Nanobody variants against a bacterial DUF5131 family protein

The starting design is a 117-residue nanobody that sits against its target, a bacterial DUF5131 family protein, using all three CDR loops and part of its framework. All structures and outcomes here are computed predictions about the interface, not measurements.

Target sequence: MTYNDENVWMGVTVTRASEKKRLKELKGHIRSKHYHATFEPLFEDVGEIDLEGYEWTVIGTETGKRKGKVDANPEWVLHIVEQAKRNHIPVFMKEDLLPIMGEDRMIQELPEQFIEKIWKRK

Starting nanobody: EVQLVESGGGLVQPGRSLTLSCAASGFNSEFVPMGWYRQAPGKQRELVAAILVKYINYADSVKGRFTISRDNAKNSIYLQMNSLRPEDTALYYCAAEDPLLGGVEYWGQGTQVTVSS

Folding the sequences together gives this model.
Amino acid sequence: MTYNDENVWMGVTVTRASEKKRLKELKGHIRSKHYHATFEPLFEDVGEIDLEGYEWTVIGTETGKRKGKVDANPEWVLHIVEQAKRNHIPVFMKEDLLPIMGEDRMIQELPEQFIEKIWKRK
Amino acid sequence: EVQLVESGGGLVQPGRSLTLSCAASGFNSEFVPMGWYRQAPGKQRELVAAILVKYINYADSVKGRFTISRDNAKNSIYLQMNSLRPEDTALYYCAAEDPLLGGVEYWGQGTQVTVSS
């Protein structure tokens, strides 16, 4: 399946290490001009991941009040951030990470295309 | 399926307040530009307020009186309208533009706000 629209982004969700092969599987099964990766809810350190071809990452933790709820560990989040930074990929930490990361470590970056396209129309 | 459902409109006297709500479903609104638009009879639809993450923009005519906000847990945005005037009378629409889907625009059906004595 191929999506050639220059403005359409294809995404994949990875919440634990056993799911990280989805990153390559998305690119192998769906052709797109843009890919994004979402790590939410983050249940563990996902380890080494292949972000080649990805242009945005979103990270979040489990929300709500479920018994057995897993709050993300800051080190799991930072491990993703480091790998995104090495690949020059912007990172968006969802608001639910604020109690975990603290204000000083929150990163809420958007692809330039989102900002320029939307605000410049006004 | 993406839906935007507005509520909170009504008939109020000048100087009073209303809060509009827009519940989004079918997408995560936290990083999606959303906003409120209004259309009075015989006029073009105009932007009232817009929000993207923490960036907020208001029309000049409502600055200082209206406040847009976002509740990410409820996947919703709100418009607090204070010091209402007859010229605020309009059909108010919630709108979103999903940058991941090529900038597809979604619109609610609108909620009527009428300000009169």

Numbering runs sequentially along each chain and follows no antibody scheme. In CDR1, binder F31 rests on the target's strand residues W56, V58 and F92, with binder E30 nearby at target K94 and E95. CDR2 lies across target F92, L110 and W119. In CDR3, binder P99 meets the helical target residues F114 and I118, while binder L100 and G102 form backbone hydrogen bonds with a target loop at W9 and N7. Binder E97 and E105 both make salt bridges to target R121. Each variant is made from the best design so far and compared with it, beginning with this one.

L52F replaces a CDR2 leucine that lies against target L110 and W119. The change is predicted to hurt binding severely. The variant cannot be placed on the target with confidence, so its contacts are unknown. A plausible reading is that a rigid aromatic ring fits poorly in the space that the smaller, branched leucine occupies.

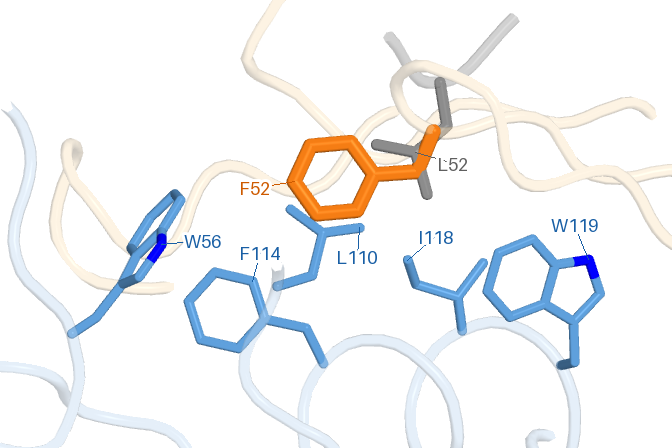
L52F is shown with the old side chain in gray, the new one in orange, and target W56, L110, F114, I118 and W119 in blue. Throughout, dashed lines are the polar contacts of just the one model drawn; a bond that most other predictions lack is treated as absent in the text.

L100D puts aspartate in place of the CDR3 leucine that sits among target W9, H36, W56 and F114. It likely disfavors complex formation, and by a wide margin. No reliable arrangement of the complex emerges. This largely aromatic pocket probably needs a substantial nonpolar side chain, and aspartate both withdraws that surface and brings a charge that is costly to bury.

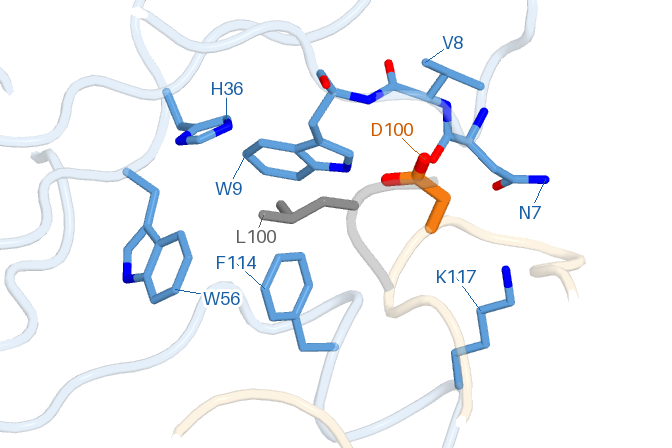
L100D is laid onto the earlier design's pose, near target residues including W9, H36, W56 and F114.

E30A shortens the CDR1 glutamate that touches target F92, K94 and E95 and hydrogen-bonds to the backbone of E95, close to that residue's like charge. Its computed effect on binding, relative to the starting design, is to reduce it greatly. The alanine variant has no dependable placement. Whatever is gained by separating the negative charges seems to be outweighed by losing a long, acidic side chain near target K94.

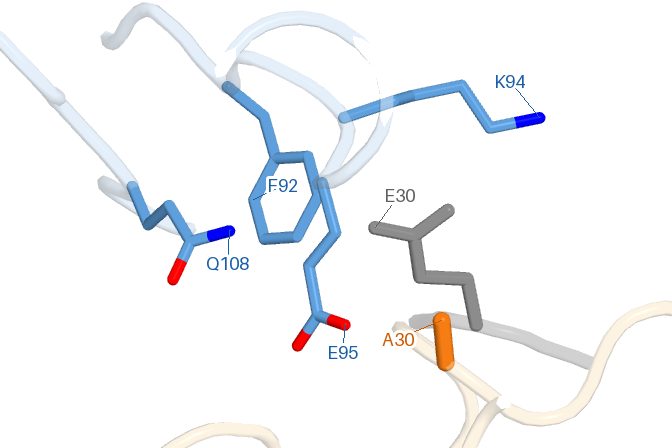
E30A is shown beside target F92, K94, E95 and Q108.

P99M exchanges the CDR3 proline resting on target F114 and I118 for methionine. The change is predicted to help binding, and it is carried forward. M99 keeps the contact with F114 and touches K117 in place of I118. Elsewhere, binder L52 reaches target F114, and the framework's L47 gains contact with target R121 and a backbone hydrogen bond with target K122. The longer, more flexible residue may let the nanobody settle more closely along the target's C-terminal helix and tail.

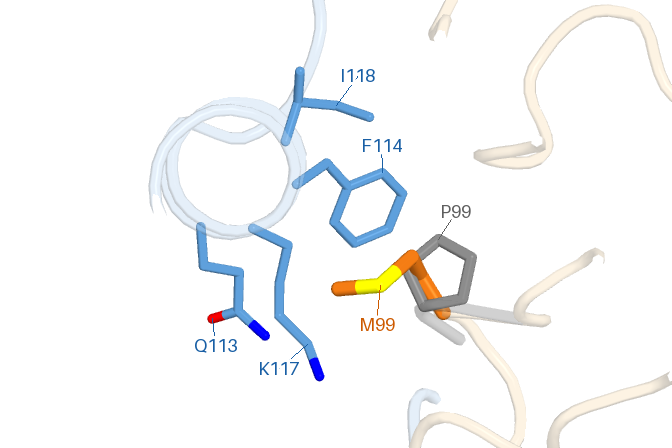
P99M is shown with target Q113, F114, K117 and I118.

N28S alters a CDR1 asparagine that only grazes target K94. It likely leaves complex formation unaffected, and the P99M design remains the best so far. Serine grazes K94 in the same way, which suggests that neither side chain contributes much at this edge of the interface.

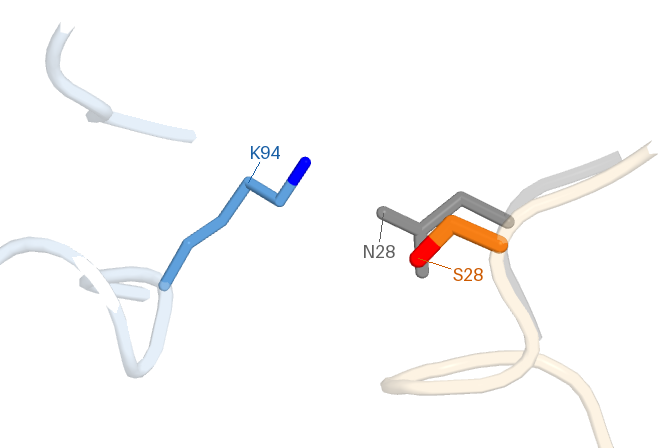
N28S is shown near target K94.

E30S puts a small hydroxyl side chain in place of the glutamate that contacts target F92, K94 and E95. What this variant does to predicted binding is reduce it sharply. S30 makes no lasting contact with the target, and the nanobody shifts. Binder A50 gains contact with target W119, but binder Y37 loses a hydrogen bond to target R121, and binder L47 loses both its contact with R121 and its backbone bond to K122. Together with the alanine result, this suggests that position 30 needs glutamate's reach, its charge, or both.

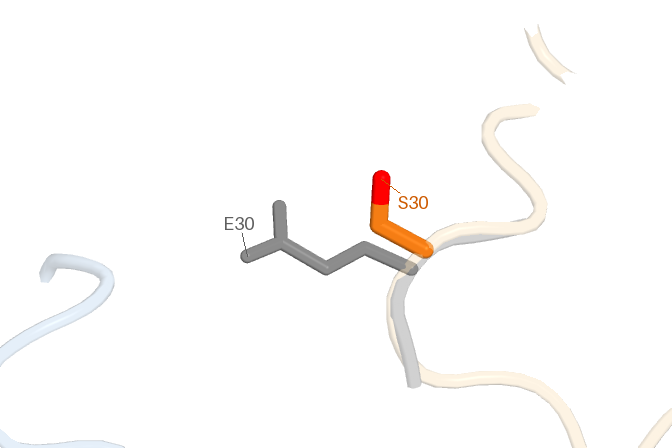
E30S is shown with the old binder laid onto the new pose and no target residue close enough to draw.

S29N changes a CDR1 serine that has no consistent contact with the target. The change is expected to help binding, and it joins P99M in the best design so far. N29 only brushes target K94, while binder F31 picks up contact with target V58, as it had in the starting design. The benefit may come indirectly through the shape of CDR1, although such small differences do not fully explain it.

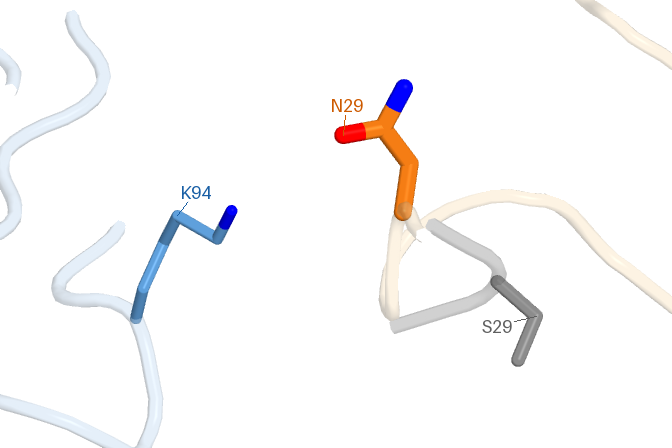
S29N is shown near target K94.

N57W replaces a CDR2 asparagine that, in the current design, lies against target I118 and W119 and hydrogen-bonds to the backbones of I118 and R121. It likely disfavors complex formation strongly. W57 finds no stable contact, and binder L47 comes away from target R121 and K122. The bulky indole apparently cannot reproduce asparagine's bonding at the end of the helix, and it may displace the neighboring tail.

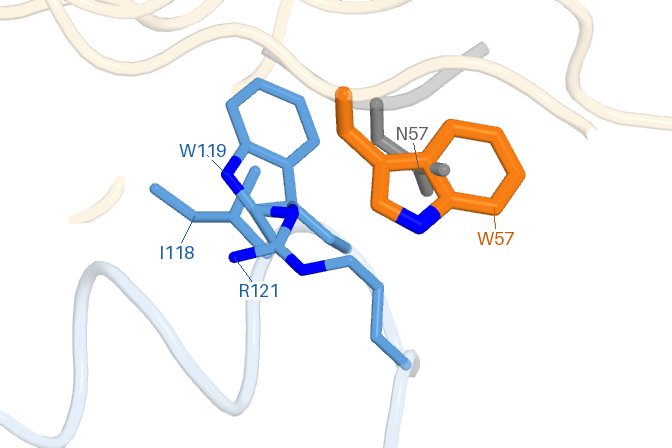
N57W is shown with target I118, W119 and R121.

P33L substitutes leucine for the CDR1 proline that touches target I118. Its modelled effect on binding, relative to the best design so far, is to improve it, and it is kept alongside S29N and P99M. L33 spans target K117, I118 and R121. Binder Y55 gains contact with target I118, and binder E105 regains its salt bridge to target R121. Binder E30 also rearranges, giving up its F92 contact and its bond to the E95 backbone, moving clear of E95's charge and forming a salt bridge with target K94. Leucine probably covers more of I118 and the nonpolar stems of the basic residues, and the better charge pairing may add to that.

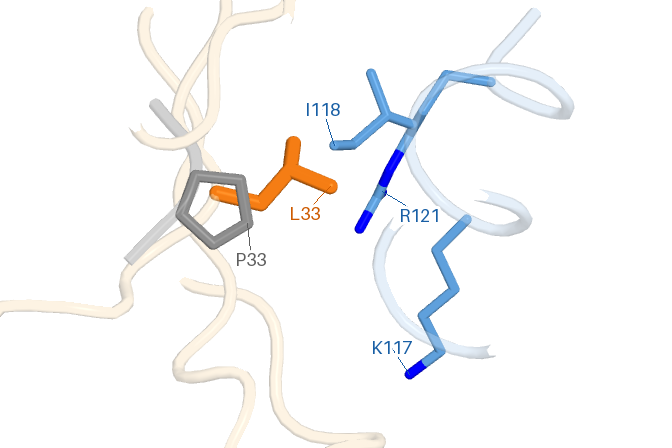
P33L is shown with target K117, I118 and R121.

N28S is now made in this updated design, where binder N28 has no persistent target contact. The change is predicted to be neutral for binding and is not kept. S28 is equally detached, and binder L100 loses its contact with target W56 at no evident cost. In both backgrounds, asparagine and serine appear interchangeable here.

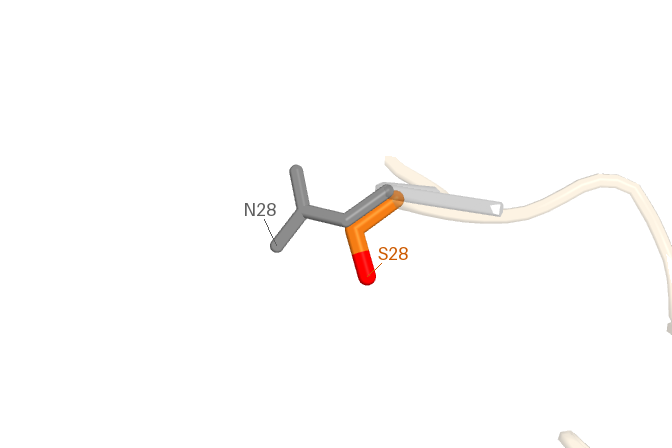
N28S is shown with no target residue near enough to draw.

I56L swaps a CDR2 isoleucine, in marginal contact with target W119, for its isomer. It likely makes little difference to complex formation, so isoleucine stays. L56 skims target I118 and W119. With so little of either side chain engaged, the position of the branch probably matters little.

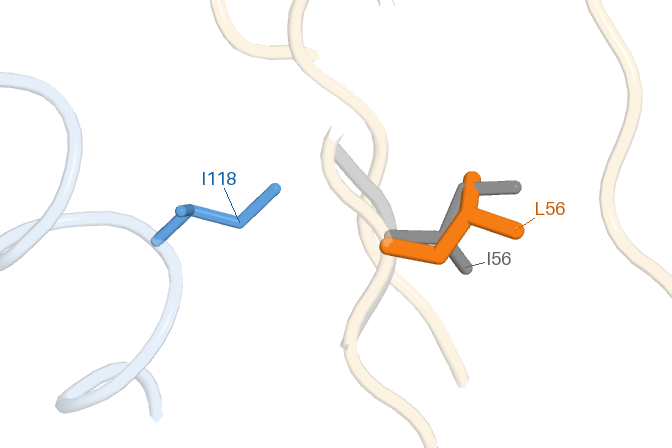
I56L is shown near target I118.

N57W is next made in the design carrying L33, where the asparagine touches target I118 and W119 and hydrogen-bonds to the I118 backbone. What the variant does to computed binding is reduce it steeply. This time tryptophan does lie against target W119 and K122, but the bond to I118 is gone. Binder L33 also loses target I118, and binder L47 loses its contact and backbone bond with target K122. The ring's new contacts seem a poor trade for the ones it disrupts.

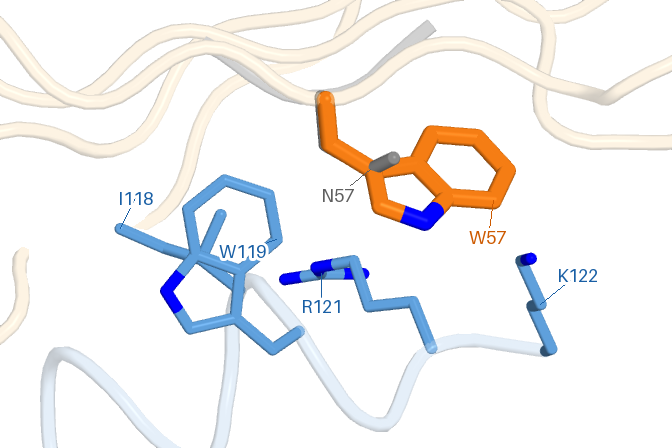
N57W is shown with target I118, W119, R121 and K122.

L52Y places tyrosine where the binder's leucine now nestles among target L110, F114 and I118. The change is predicted to hurt binding. Y52 retains L110 and F114 but loses I118, and binder L33 loses target K117. Both aromatic replacements fare worse than leucine, which points to a site that selects for shape as well as hydrophobicity. They were made in different backgrounds, so the milder loss here does not establish that tyrosine suits the site better than phenylalanine.

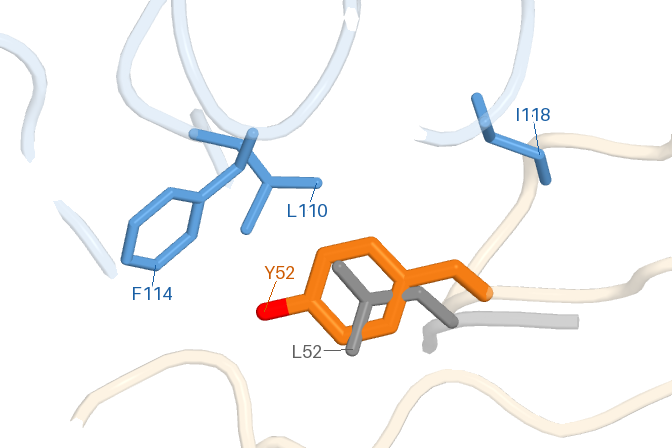
L52Y is shown with target L110, F114 and I118.

G102R adds a long, basic side chain to the CDR3 glycine whose backbone pairs with that of target N7. It likely disfavors complex formation. R102 keeps that pairing, adds further hydrogen bonding to N7 through its backbone, and touches N7 and F114, so the contacts do not account for the loss. The loop may need glycine's conformational freedom, or the positive charge may sit poorly near target K117.

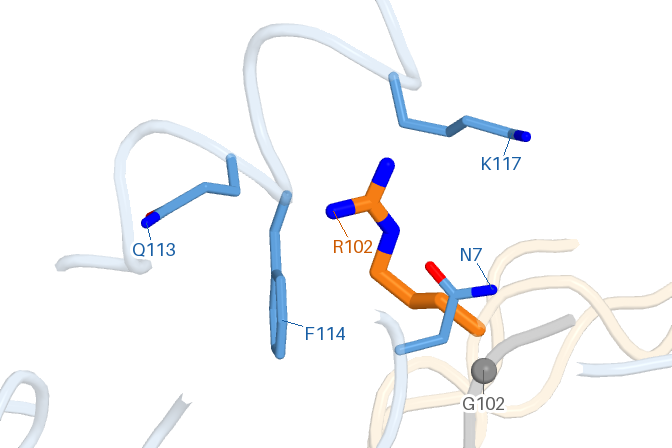
G102R is shown with target N7, Q113, F114 and K117.

N57G removes the binder side chain that bonds to the backbone of target I118 and rests on I118 and W119. Its expected effect on binding, relative to the best design so far, is to reduce it. G57 hardly reaches either residue, and binder L47 loses its backbone bond with target K122. Since both enlarging and removing the side chain are unfavorable, the position probably depends on a compact amide that can bond to the helix end.

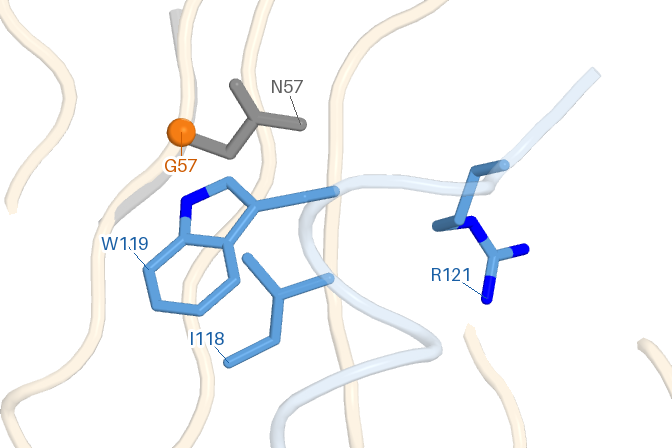
N57G is shown with target I118, W119 and R121.

Y55M replaces the CDR2 tyrosine lying across target L110, I115 and I118. The change is computed to be neutral for binding, and tyrosine is retained. M55 keeps I115 and I118 and trades L110 for W119, while binder L52 loses target I118 and binder L100 loses target W56. This patch appears to accept either sizeable hydrophobic side chain, with no particular need for a ring or hydroxyl.

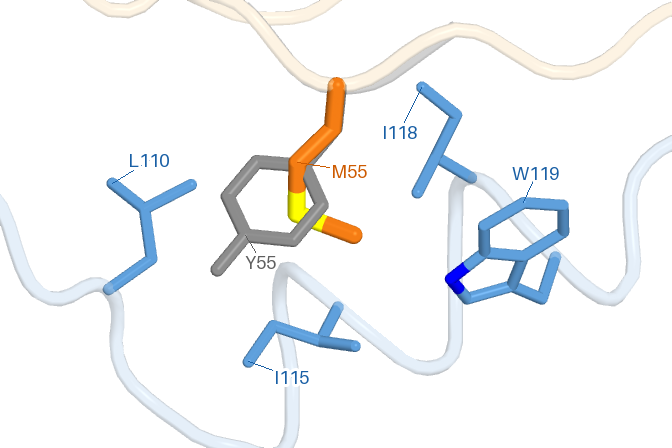
Y55M is shown with target L110, I115, I118 and W119.

L100S puts serine in place of the binder leucine that contacts target W9, H36, W56 and F114 and pairs with the W9 backbone. It likely disfavors complex formation to a large degree. S100 keeps only a glancing contact with W9, and the backbone bond disappears. Serine is uncharged, so the problem it shares with aspartate is probably the loss of nonpolar bulk, which may also hold the backbone in position to bond.

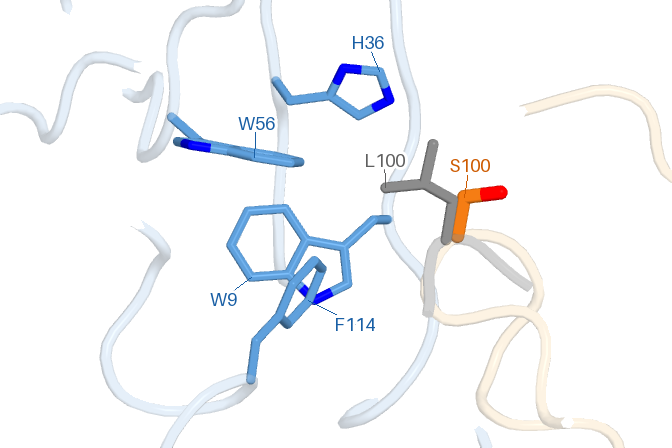
L100S is shown with target W9, H36, W56 and F114.

F31K exchanges the CDR1 phenylalanine on target W56, V58 and F92 for lysine. What this does to predicted binding is reduce it. K31 touches the same residues, but binder E30 loses its salt bridge with target K94 and returns to F92 and the E95 backbone, near E95's like charge. Binder L33 also loses target K117. Lysine's carbon chain can lie on this hydrophobic surface, but it probably covers it less well than a ring, and its charge may disturb the neighboring ion pair.

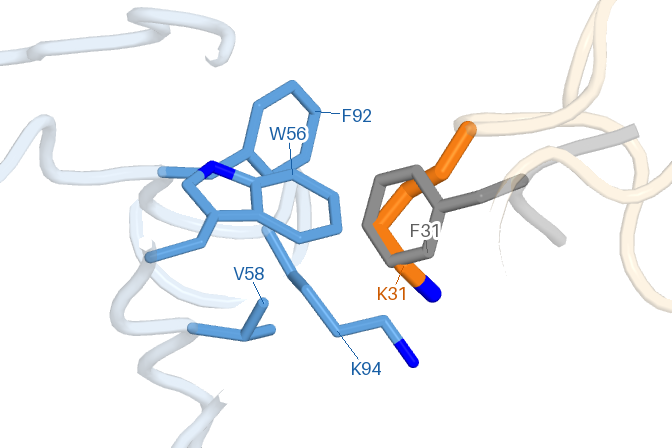
F31K is shown with target W56, V58, F92 and K94.

The best design overall carries S29N, P33L and P99M. Its predicted binding is far better than that of the starting design, and its interface is modelled with confidence.

Final nanobody: EVQLVESGGGLVQPGRSLTLSCAASGFNNEFVLMGWYRQAPGKQRELVAAILVKYINYADSVKGRFTISRDNAKNSIYLQMNSLRPEDTALYYCAAEDMLLGGVEYWGQGTQVTVSS

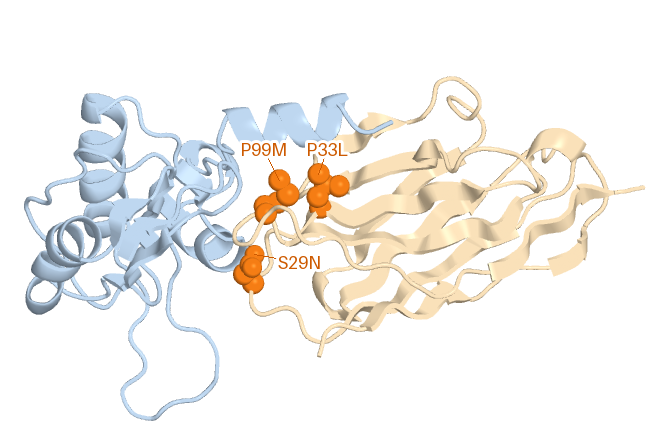
The whole final complex is shown with the target in pale blue, the binder in pale orange, and the side chains that differ from the start as orange spheres.

Against this target, the predictions favor hydrophobic side chains matched in shape to each site. Binder L100 fills the pocket formed by target W9, H36, W56 and F114, binder F31 covers the strands at W56, V58 and F92, and binder L52 fits among target L110, F114 and I118. Along the target's C-terminal helix, leucine at binder position 33 and methionine at 99 are each preferred to proline.

The favored polar residues on the binder are E30, within reach of target K94, and N57, bonded to the backbone of target I118. Asparagine is preferred to serine at 29, perhaps indirectly, and glycine to arginine at 102. The best design also has salt bridges from binder E97 and E105 to target R121 and a backbone bond from binder L47 to target K122, though no variant changes these residues. Binder positions 28, 55 and 56 tolerate the broadly similar side chains tried there. The predictions argue against small polar residues at 100, lysine at 31, aromatic rings at 52, a shortened side chain at 30, and either tryptophan or glycine at 57.